The target is a polyketide cyclase from Deinococcus, possibly just one domain of it. The site lies mostly on its beta strands, with a little loop and helix alongside, and the binder is a nanobody.

Target sequence: MHICTYEAQTQASKEALWQLWTQAKHWPTWDTDLASAELSGPFRQGVTGTLNYKDGTSRTFTVIKCEMLESFVLQIPFVKGVDLIVKRDLKQNGTELKFQQELSFTGAPFAKMMQKGKKEPITRATLKQMEVLIQLLEGQYSPFKEGTGSGNPQTVR

Starting nanobody: EVQLVESGGGLVQAGGSLGLSCSASGLTFGFLLSGWYRQAPGKQREFVARIFSGGSTDYADTVKGRFTISRDNAKNTVYLQMNSLKPEDTAVYYCSSFGSDLEDYWGQGTLVTVSS

The two are predicted to dock like this:
């Protein structure tokens, strides 16, 4: 069951986006609901991890597909009988990087239909995350610029 | 057109064994996971077993130790070996796959009847 798709373009490199997406230490910098995240090993197909949210809840996840600098898929247990699937893709053509994040539920038809009311809050939350992500990629958001003396700190809009 | 076709259903006595297979055709993409669900009369479709593209497996608690899922990638076929069958295993068994297109695909189902 499709939830939402986010598509954007940037002049940032595919390596910069890949680091923000695959290094768990960076995830709280663009996912503002997240306090921390851990991986059981290097980011690759089969690795598992934990998402620790600021509200004290946690979710596990598995990387069920990974193609270096091209795409990956996360599987996140959501409720009994339903998983949240996060697919992320990127493609660089010269100086332009196109990227996409697609969210879907997988599971039995009735179990998925019972989650229909969750589509809008998930869509709104992921939109915020991707807006912060693109600002970080383009240097418009810098929460760690304290003490640089620039005098023009970027703000999230 | 993606098509999933189950086979191997039938009547079996309690304590017996049965093997199901699911053949896939019309694929233009790989599956991220494949599995089996079942639906008893008047009940909702419930999870039985799944196998991920990397080969790891997951089972419902009610079938752990009795059922085994496996896959033959060369044949695009998923198997469910069911041992120590009980009357409560009586259901229509559905093959499922979740593609890289992020869509669920379903077979038409095969009936398994376990007599006491």
């Amino acid at each position: 069951m499709h939830i939402c798709t986010y598509e954007a373009q940037t002049q940032a490199s595919k390596e910069a986006l890949w680091q923000l997406w695959t290094q768990a230490k960076h995830w709280p910098t663009w996912d503002t609901d997240l306090a921390s995240a851990e991986l059981s090993g290097p980011f690759r197909q089969g690795v598992t991890g934990t998402l620790n949210y600021k509200d004290g809840t946690s979710r596990t996840f598995t990387v069920i597909k990974c193609e270096m600098l091209e795409s990956f898929v996360l599987q996140i247990p959501f409720v009994k009988g339903v998983d949240l699937i996060v697919k992320r893709d990127l493609k660089q053509n010269g100086t332009e990087l196109k990227f996409q994040q697609e969210l879907s539920f997988t599971g039995a038809p009735f179990a998925k239909m019972m989650q229909k009311g969750k589509k809008e809050p998930i869509t709104r939350a992921t939109l915020k995350q991707m807006e912060v992500l693109i600002q970080l990629l383009e240097g418009q958001y810098s929460p760690f610029k304290e003490g640089t003396g620039s005098g023009n700190p970027q703000t999230v809009r | 057109e993606v098509q999933l076709v189950e086979s191997g259903g039938g009547l079996v006595q309690a304590g017996g064994s049965l093997g199901l297979s699911c053949s896939a055709s019309g694929l233009t993409f790989g599956f991220l996971l494949s599995g089996w669900y079942r639906q008893a009369p008047g009940k909702q479709r419930e999870f039985v077993a799944r196998i991920f593209s990397g080969g790891s497996t997951d089972y419902a608690d009610t079938v752990k130790g009795r059922f085994t899922i496996s896959r033959d990638n060369a044949k695009n076929t998923v198997y469910l070996q069911m041992n120590s069958l009980k009357p409560e295993d009586t259901a229509v068994y559905y093959c499922s796959s979740f593609g890289s297109d992020l869509e669920d695909y379903w077979g038409q189902g095969t009936l398994v009847t376990v007599s006491s």

Numbering runs sequentially along each chain, without an antibody numbering scheme. All structures and outcomes here are computed, and none is confirmed by experiment. Each candidate is compared with the template, meaning the best design so far.

The first candidate swaps Ser100Thr in CDR3, and the modelled interface deteriorates. Serine's backbone hydrogen-bonds to the target's Lys87, whereas threonine only grazes that residue. The extra methyl group may disturb the local loop shape.

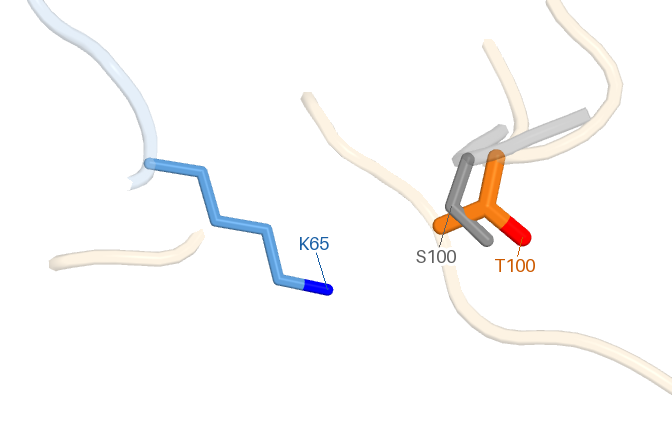
Ser100Thr near the target's Lys65, with the old side chain gray, the new one orange and target residues blue. Only one of the repeated predictions is pictured each time, with dashes for its possible hydrogen bonds; the discussion ignores those that don't recur across predictions.

Arg50Pro, in CDR2, is predicted to be very damaging. Arginine forms a salt bridge with the target's Asp83, and with proline the model cannot place the binder reliably. Proline has no charge to offer and may also distort the backbone.

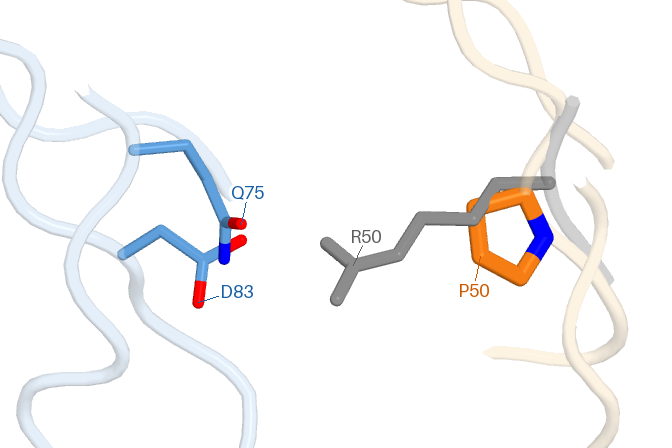
Arg50Pro laid onto the earlier pose, with the target's Gln75 and Asp83.

Combining Ser53Leu in CDR2 with Asp104His in CDR3 gives a much poorer predicted binder. In the template, Ser53 hydrogen-bonds to the backbone of the target's Ile64, while Asp104 hydrogen-bonds to the target's Thr106 and pairs with its Lys112. The candidate gives up both hydroxyl and negative charge and has no dependable pose, so the blame cannot be divided.

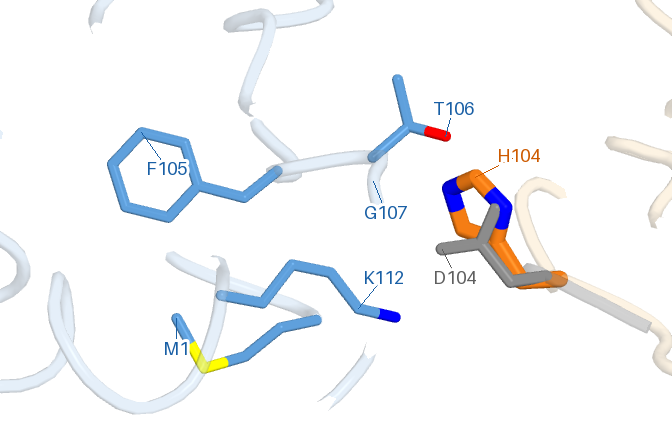
Asp104His laid onto the earlier pose, with the target's Thr106, Gly107 and Lys112.

With Phe52Lys in CDR2, predicted affinity is higher. Phenylalanine rests against the target's Ile64 and Gln75. Lysine keeps the Ile64 contact and hydrogen-bonds to Gln75, and the binder's Leu33 now reaches Ile64 too. A hydrocarbon stem with a polar tip seems to suit this mixed patch, and this becomes the template.

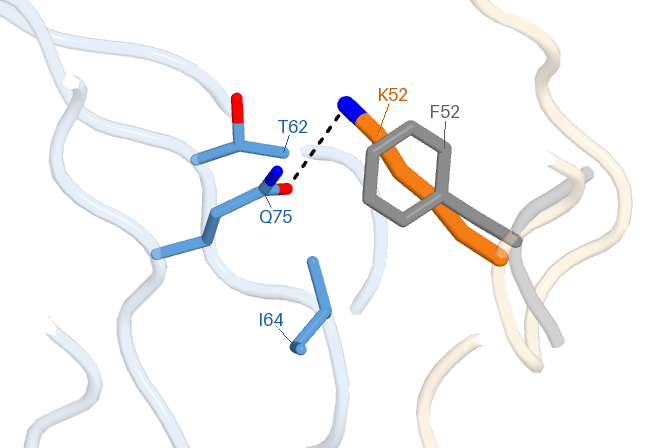
Phe52Lys with the target's Thr62, Ile64 and Gln75.

Lys52Phe together with Ser53Arg makes the modelled interface deteriorate sharply. The reversion loses the hydrogen bond to the target's Gln75, and the binder's Leu33 leaves Ile64. Arg53 reaches the target's Gln45 and Lys65 but drops serine's bond to the Ile64 backbone. Phenylalanine is already known to cost something, and arginine may add to that, perhaps by bringing like charges together.

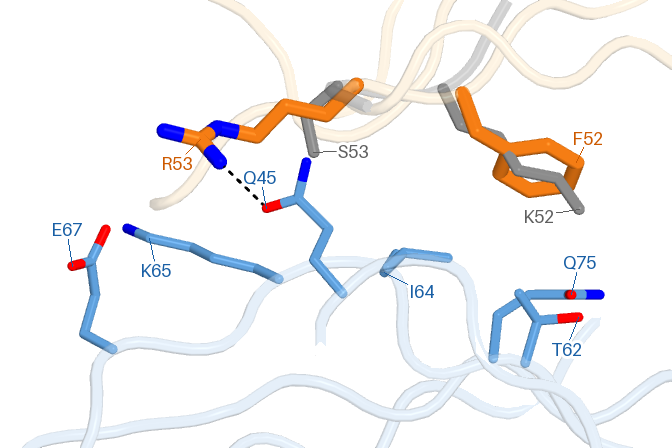
Lys52Phe and Ser53Arg with the target's Gln45, Ile64, Lys65 and Gln75.

Leu102Val, in CDR3, is predicted to be very harmful. Leucine lies against the target's Lys87, Glu102 and Ser104, and its backbone hydrogen-bonds to that serine. Valine yields no trustworthy placement, possibly because it is shorter and branches right beside the backbone.

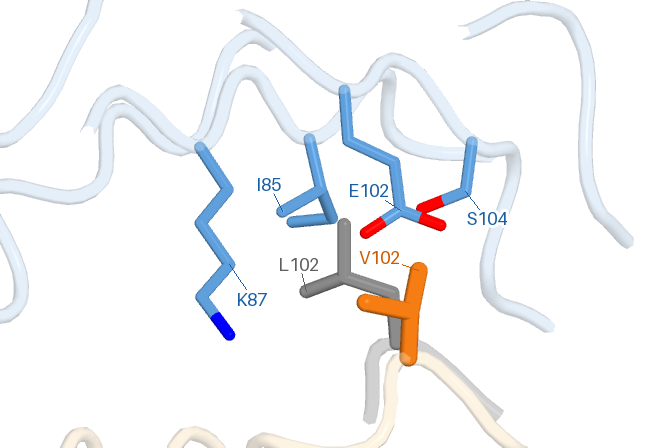
Leu102Val with the target's Ile85, Lys87, Glu102 and Ser104.

For Leu102Trp, predicted affinity is far lower. Tryptophan adds contact with the target's Ile85 and a hydrogen bond to its Glu102, but the backbone bond to its Ser104 goes. So do the bonds from the binder's Ser100 and Asp104 to the target's Lys87 and Gly107. The bulky ring probably pushes CDR3 out of position.

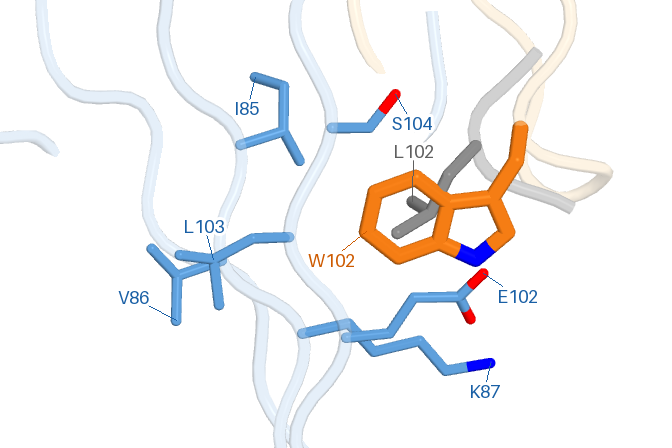
Leu102Trp with the target's Ile85, Lys87, Glu102 and Ser104.

Asp58Asn, in CDR2, gives a much poorer predicted binder. Aspartate only brushes the target's Gln75, yet with asparagine the model finds no convincing pose. The contacts do not explain this.

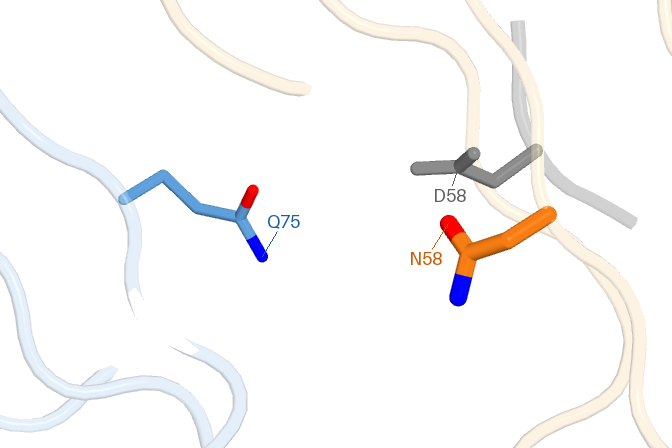
Asp58Asn with the target's Gln75.

When Arg50Lys and Leu102Met go in together, the modelled interface improves. Lys50 preserves the salt bridge to the target's Asp83. Met102 keeps leucine's contacts, backbone bond included, and extends to the target's Ile85 and Leu103. The binder's Phe98 picks up the target's Ser104, although its Arg45 and Asp104 let go of the target's Ala108 and Gly107, respectively. Flexible methionine may settle better along the strands, but neither swap is tested alone. Both enter the template.

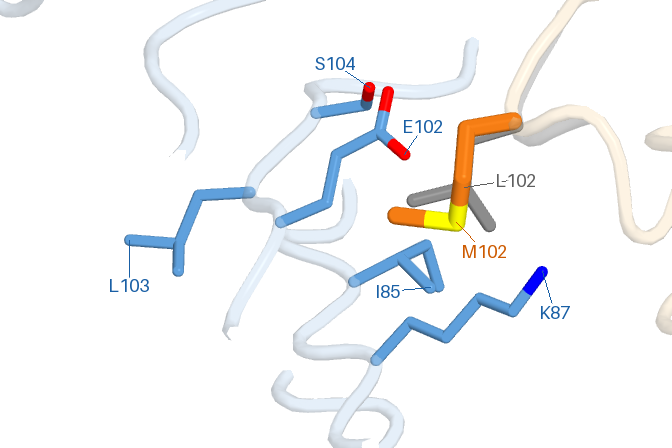
Leu102Met with the target's Ile85, Lys87, Glu102, Leu103 and Ser104.

Lys52Tyr is predicted to be harmful. In this template, lysine hydrogen-bonds to the target's Thr62 as well as Gln75. Tyrosine keeps Gln75 and the Ile64 packing but misses Thr62. The binder's Asp104 regains its bond to the target's Gly107, while Leu33 loses Ile64, as it does with phenylalanine at 52. A ring here may keep Leu33 away.

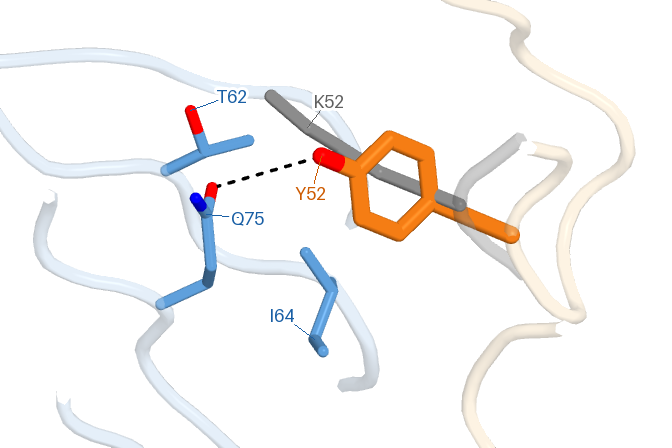
Lys52Tyr with the target's Thr62, Ile64 and Gln75.

With Phe98Leu in CDR3, predicted affinity is much lower. Phenylalanine covers the target's Ile85, Ser104 and Thr106, and leucine retains only Ile85. The binder's Met102 and Leu33 also lose packing, suggesting that the broad ring helps seat the surrounding interface.

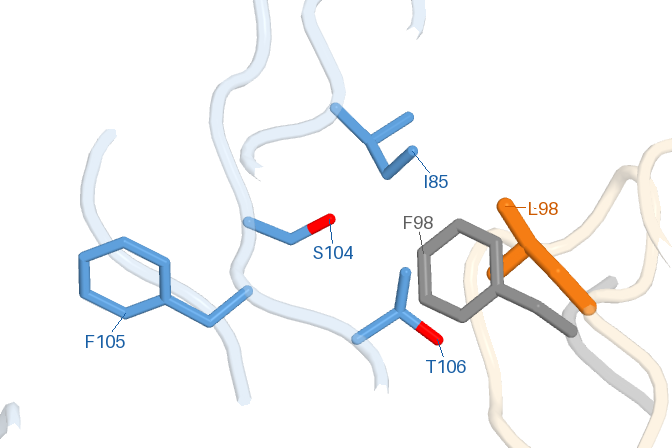
Phe98Leu with the target's Ile85, Ser104 and Thr106.

Met102Ala plus Asp104Thr is predicted to be severely damaging. The binder loses methionine's strand packing and aspartate's salt bridge to the target's Lys112. It adopts a different pose, with Ala102 against the target's Thr29 and Thr104 against its Pro143. Either swap could be responsible.

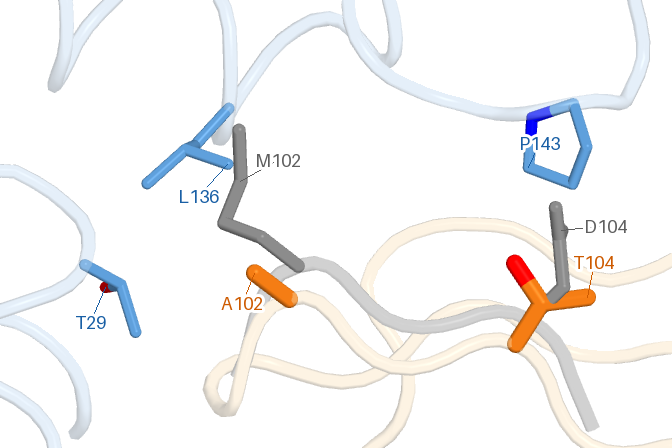
Met102Ala and Asp104Thr, with the old binder laid onto the new pose, near the target's Thr29 and Pro143.

Gly54Asp in CDR2, paired with Phe98Leu, gives a poorer predicted binder. Glycine hardly meets the target, whereas Asp54 rests against its Gln45 and Gly46. Leu98 holds the target's Ile85 and Thr106 but not Ser104, and the binder's Leu33 loses its contact. The drop is milder than with Phe98Leu alone, so Asp54 may partly compensate, but neither swap is kept.

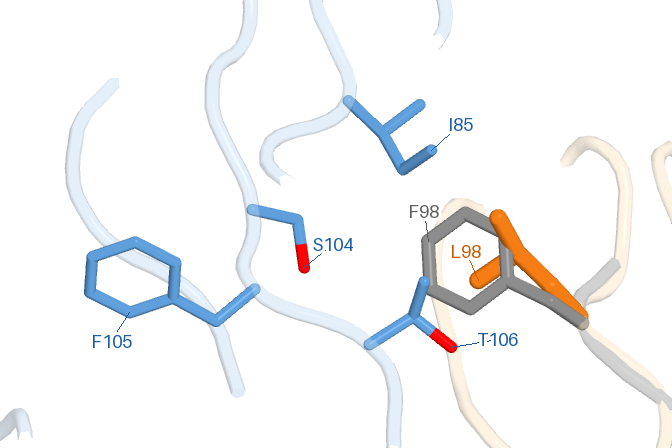
Phe98Leu, in the candidate also carrying Gly54Asp, with the target's Ile85, Ser104 and Thr106.

After Met102Phe, the modelled interface deteriorates greatly. The ring keeps most of methionine's packing but loses the target's Leu103 and the backbone bond to its Ser104. The binder's Ser100 also releases the target's Lys87. As with tryptophan, aromatic bulk seems incompatible with these backbone bonds.

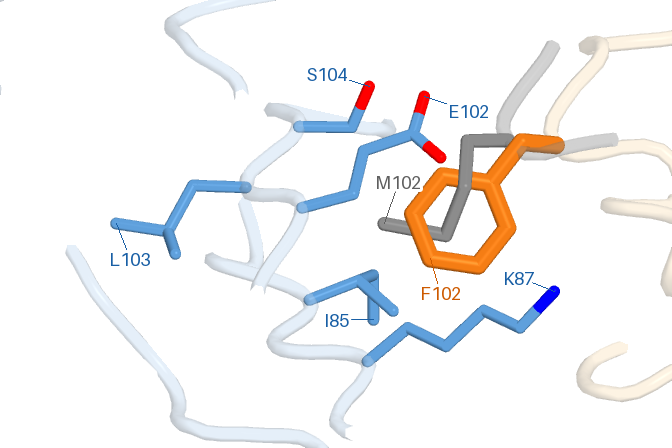
Met102Phe with the target's Ile85, Lys87, Leu103 and Ser104.

Met102Thr is predicted to be very harmful. Threonine merely skims the target's Lys87, Glu102 and Ser104, the pose shifts, and the binder's Phe98 loses that serine. Like valine, it is short and beta-branched, and probably cannot fill the space.

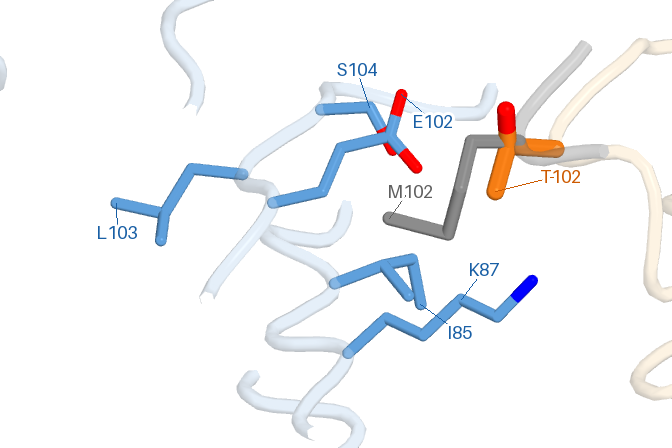
Met102Thr with the target's Lys87, Glu102 and Ser104.

With Lys52Tyr and Met102Arg, predicted affinity is far lower. The model cannot settle on a pose, so there are no new contacts to compare. Tyrosine alone costs less, which suggests that arginine adds harm, perhaps by placing a positive charge beside the target's Lys87.

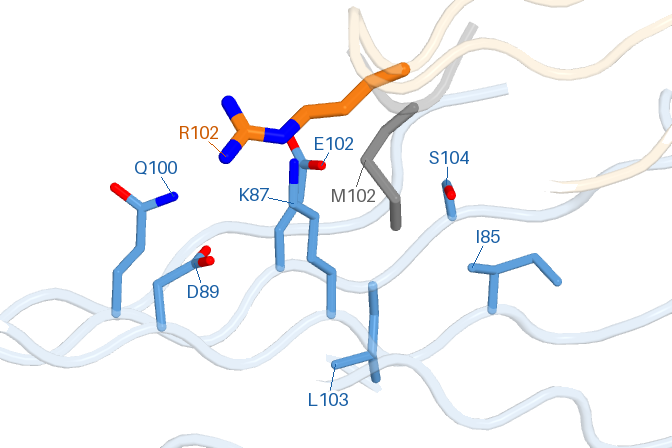
Met102Arg with the target's Lys87, Glu102 and Ser104.

Leu32Tyr in CDR1 with Ser53Tyr is predicted to be highly damaging. Leu32 sits against the target's Lys65 and Val73, and Ser53 bonds to its Ile64 backbone. The tyrosines end up elsewhere, in faint contact around the target's Cys4, Thr5 and Glu7, and the binder's Lys52 loses Thr62. One or both rings may be too large for the original site.

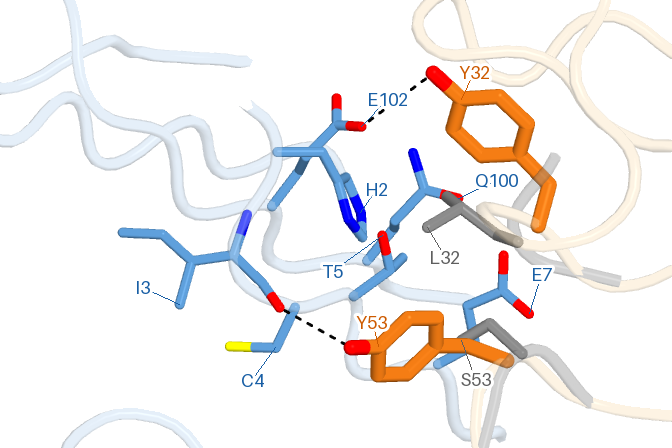
Leu32Tyr and Ser53Tyr, with the old binder laid onto the new pose, near the target's Cys4, Thr5 and Glu7.

The best design carries Arg50Lys, Phe52Lys and Leu102Met. It is a far better predicted binder than the start, and its interface is modelled with confidence.

Final nanobody: EVQLVESGGGLVQAGGSLGLSCSASGLTFGFLLSGWYRQAPGKQREFVAKIKSGGSTDYADTVKGRFTISRDNAKNTVYLQMNSLKPEDTAVYYCSSFGSDMEDYWGQGTLVTVSS

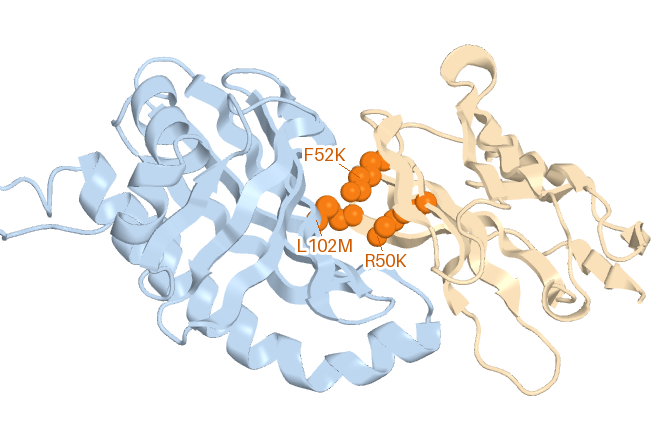
The whole final complex, with the target pale blue, the binder pale orange and the changed side chains as orange spheres.

For this target, the predictions favor a CDR3 that lies closely along the strands. Binder position 102 wants a fairly long, flexible hydrophobic side chain, methionine or leucine, that preserves the backbone bond to the target's Ser104. Position 98 does better with phenylalanine than leucine, and position 100 with serine than threonine. In CDR2, the predictions favor lysine or arginine at 50, facing the target's Asp83, and lysine at 52, spanning its Thr62, Ile64 and Gln75.

The binder's Leu32, Ser53 and Asp104 look worth keeping, although they are only swapped in pairs, and so does Asp58, for unclear reasons. Its framework residues Tyr37, Gln44 and Trp106 cover the target from Gly107 to Phe110 but go untested. The predictions argue against proline at 50, rings at 52, and either aromatic or short, branched side chains at 102, even when a swap brings new contacts.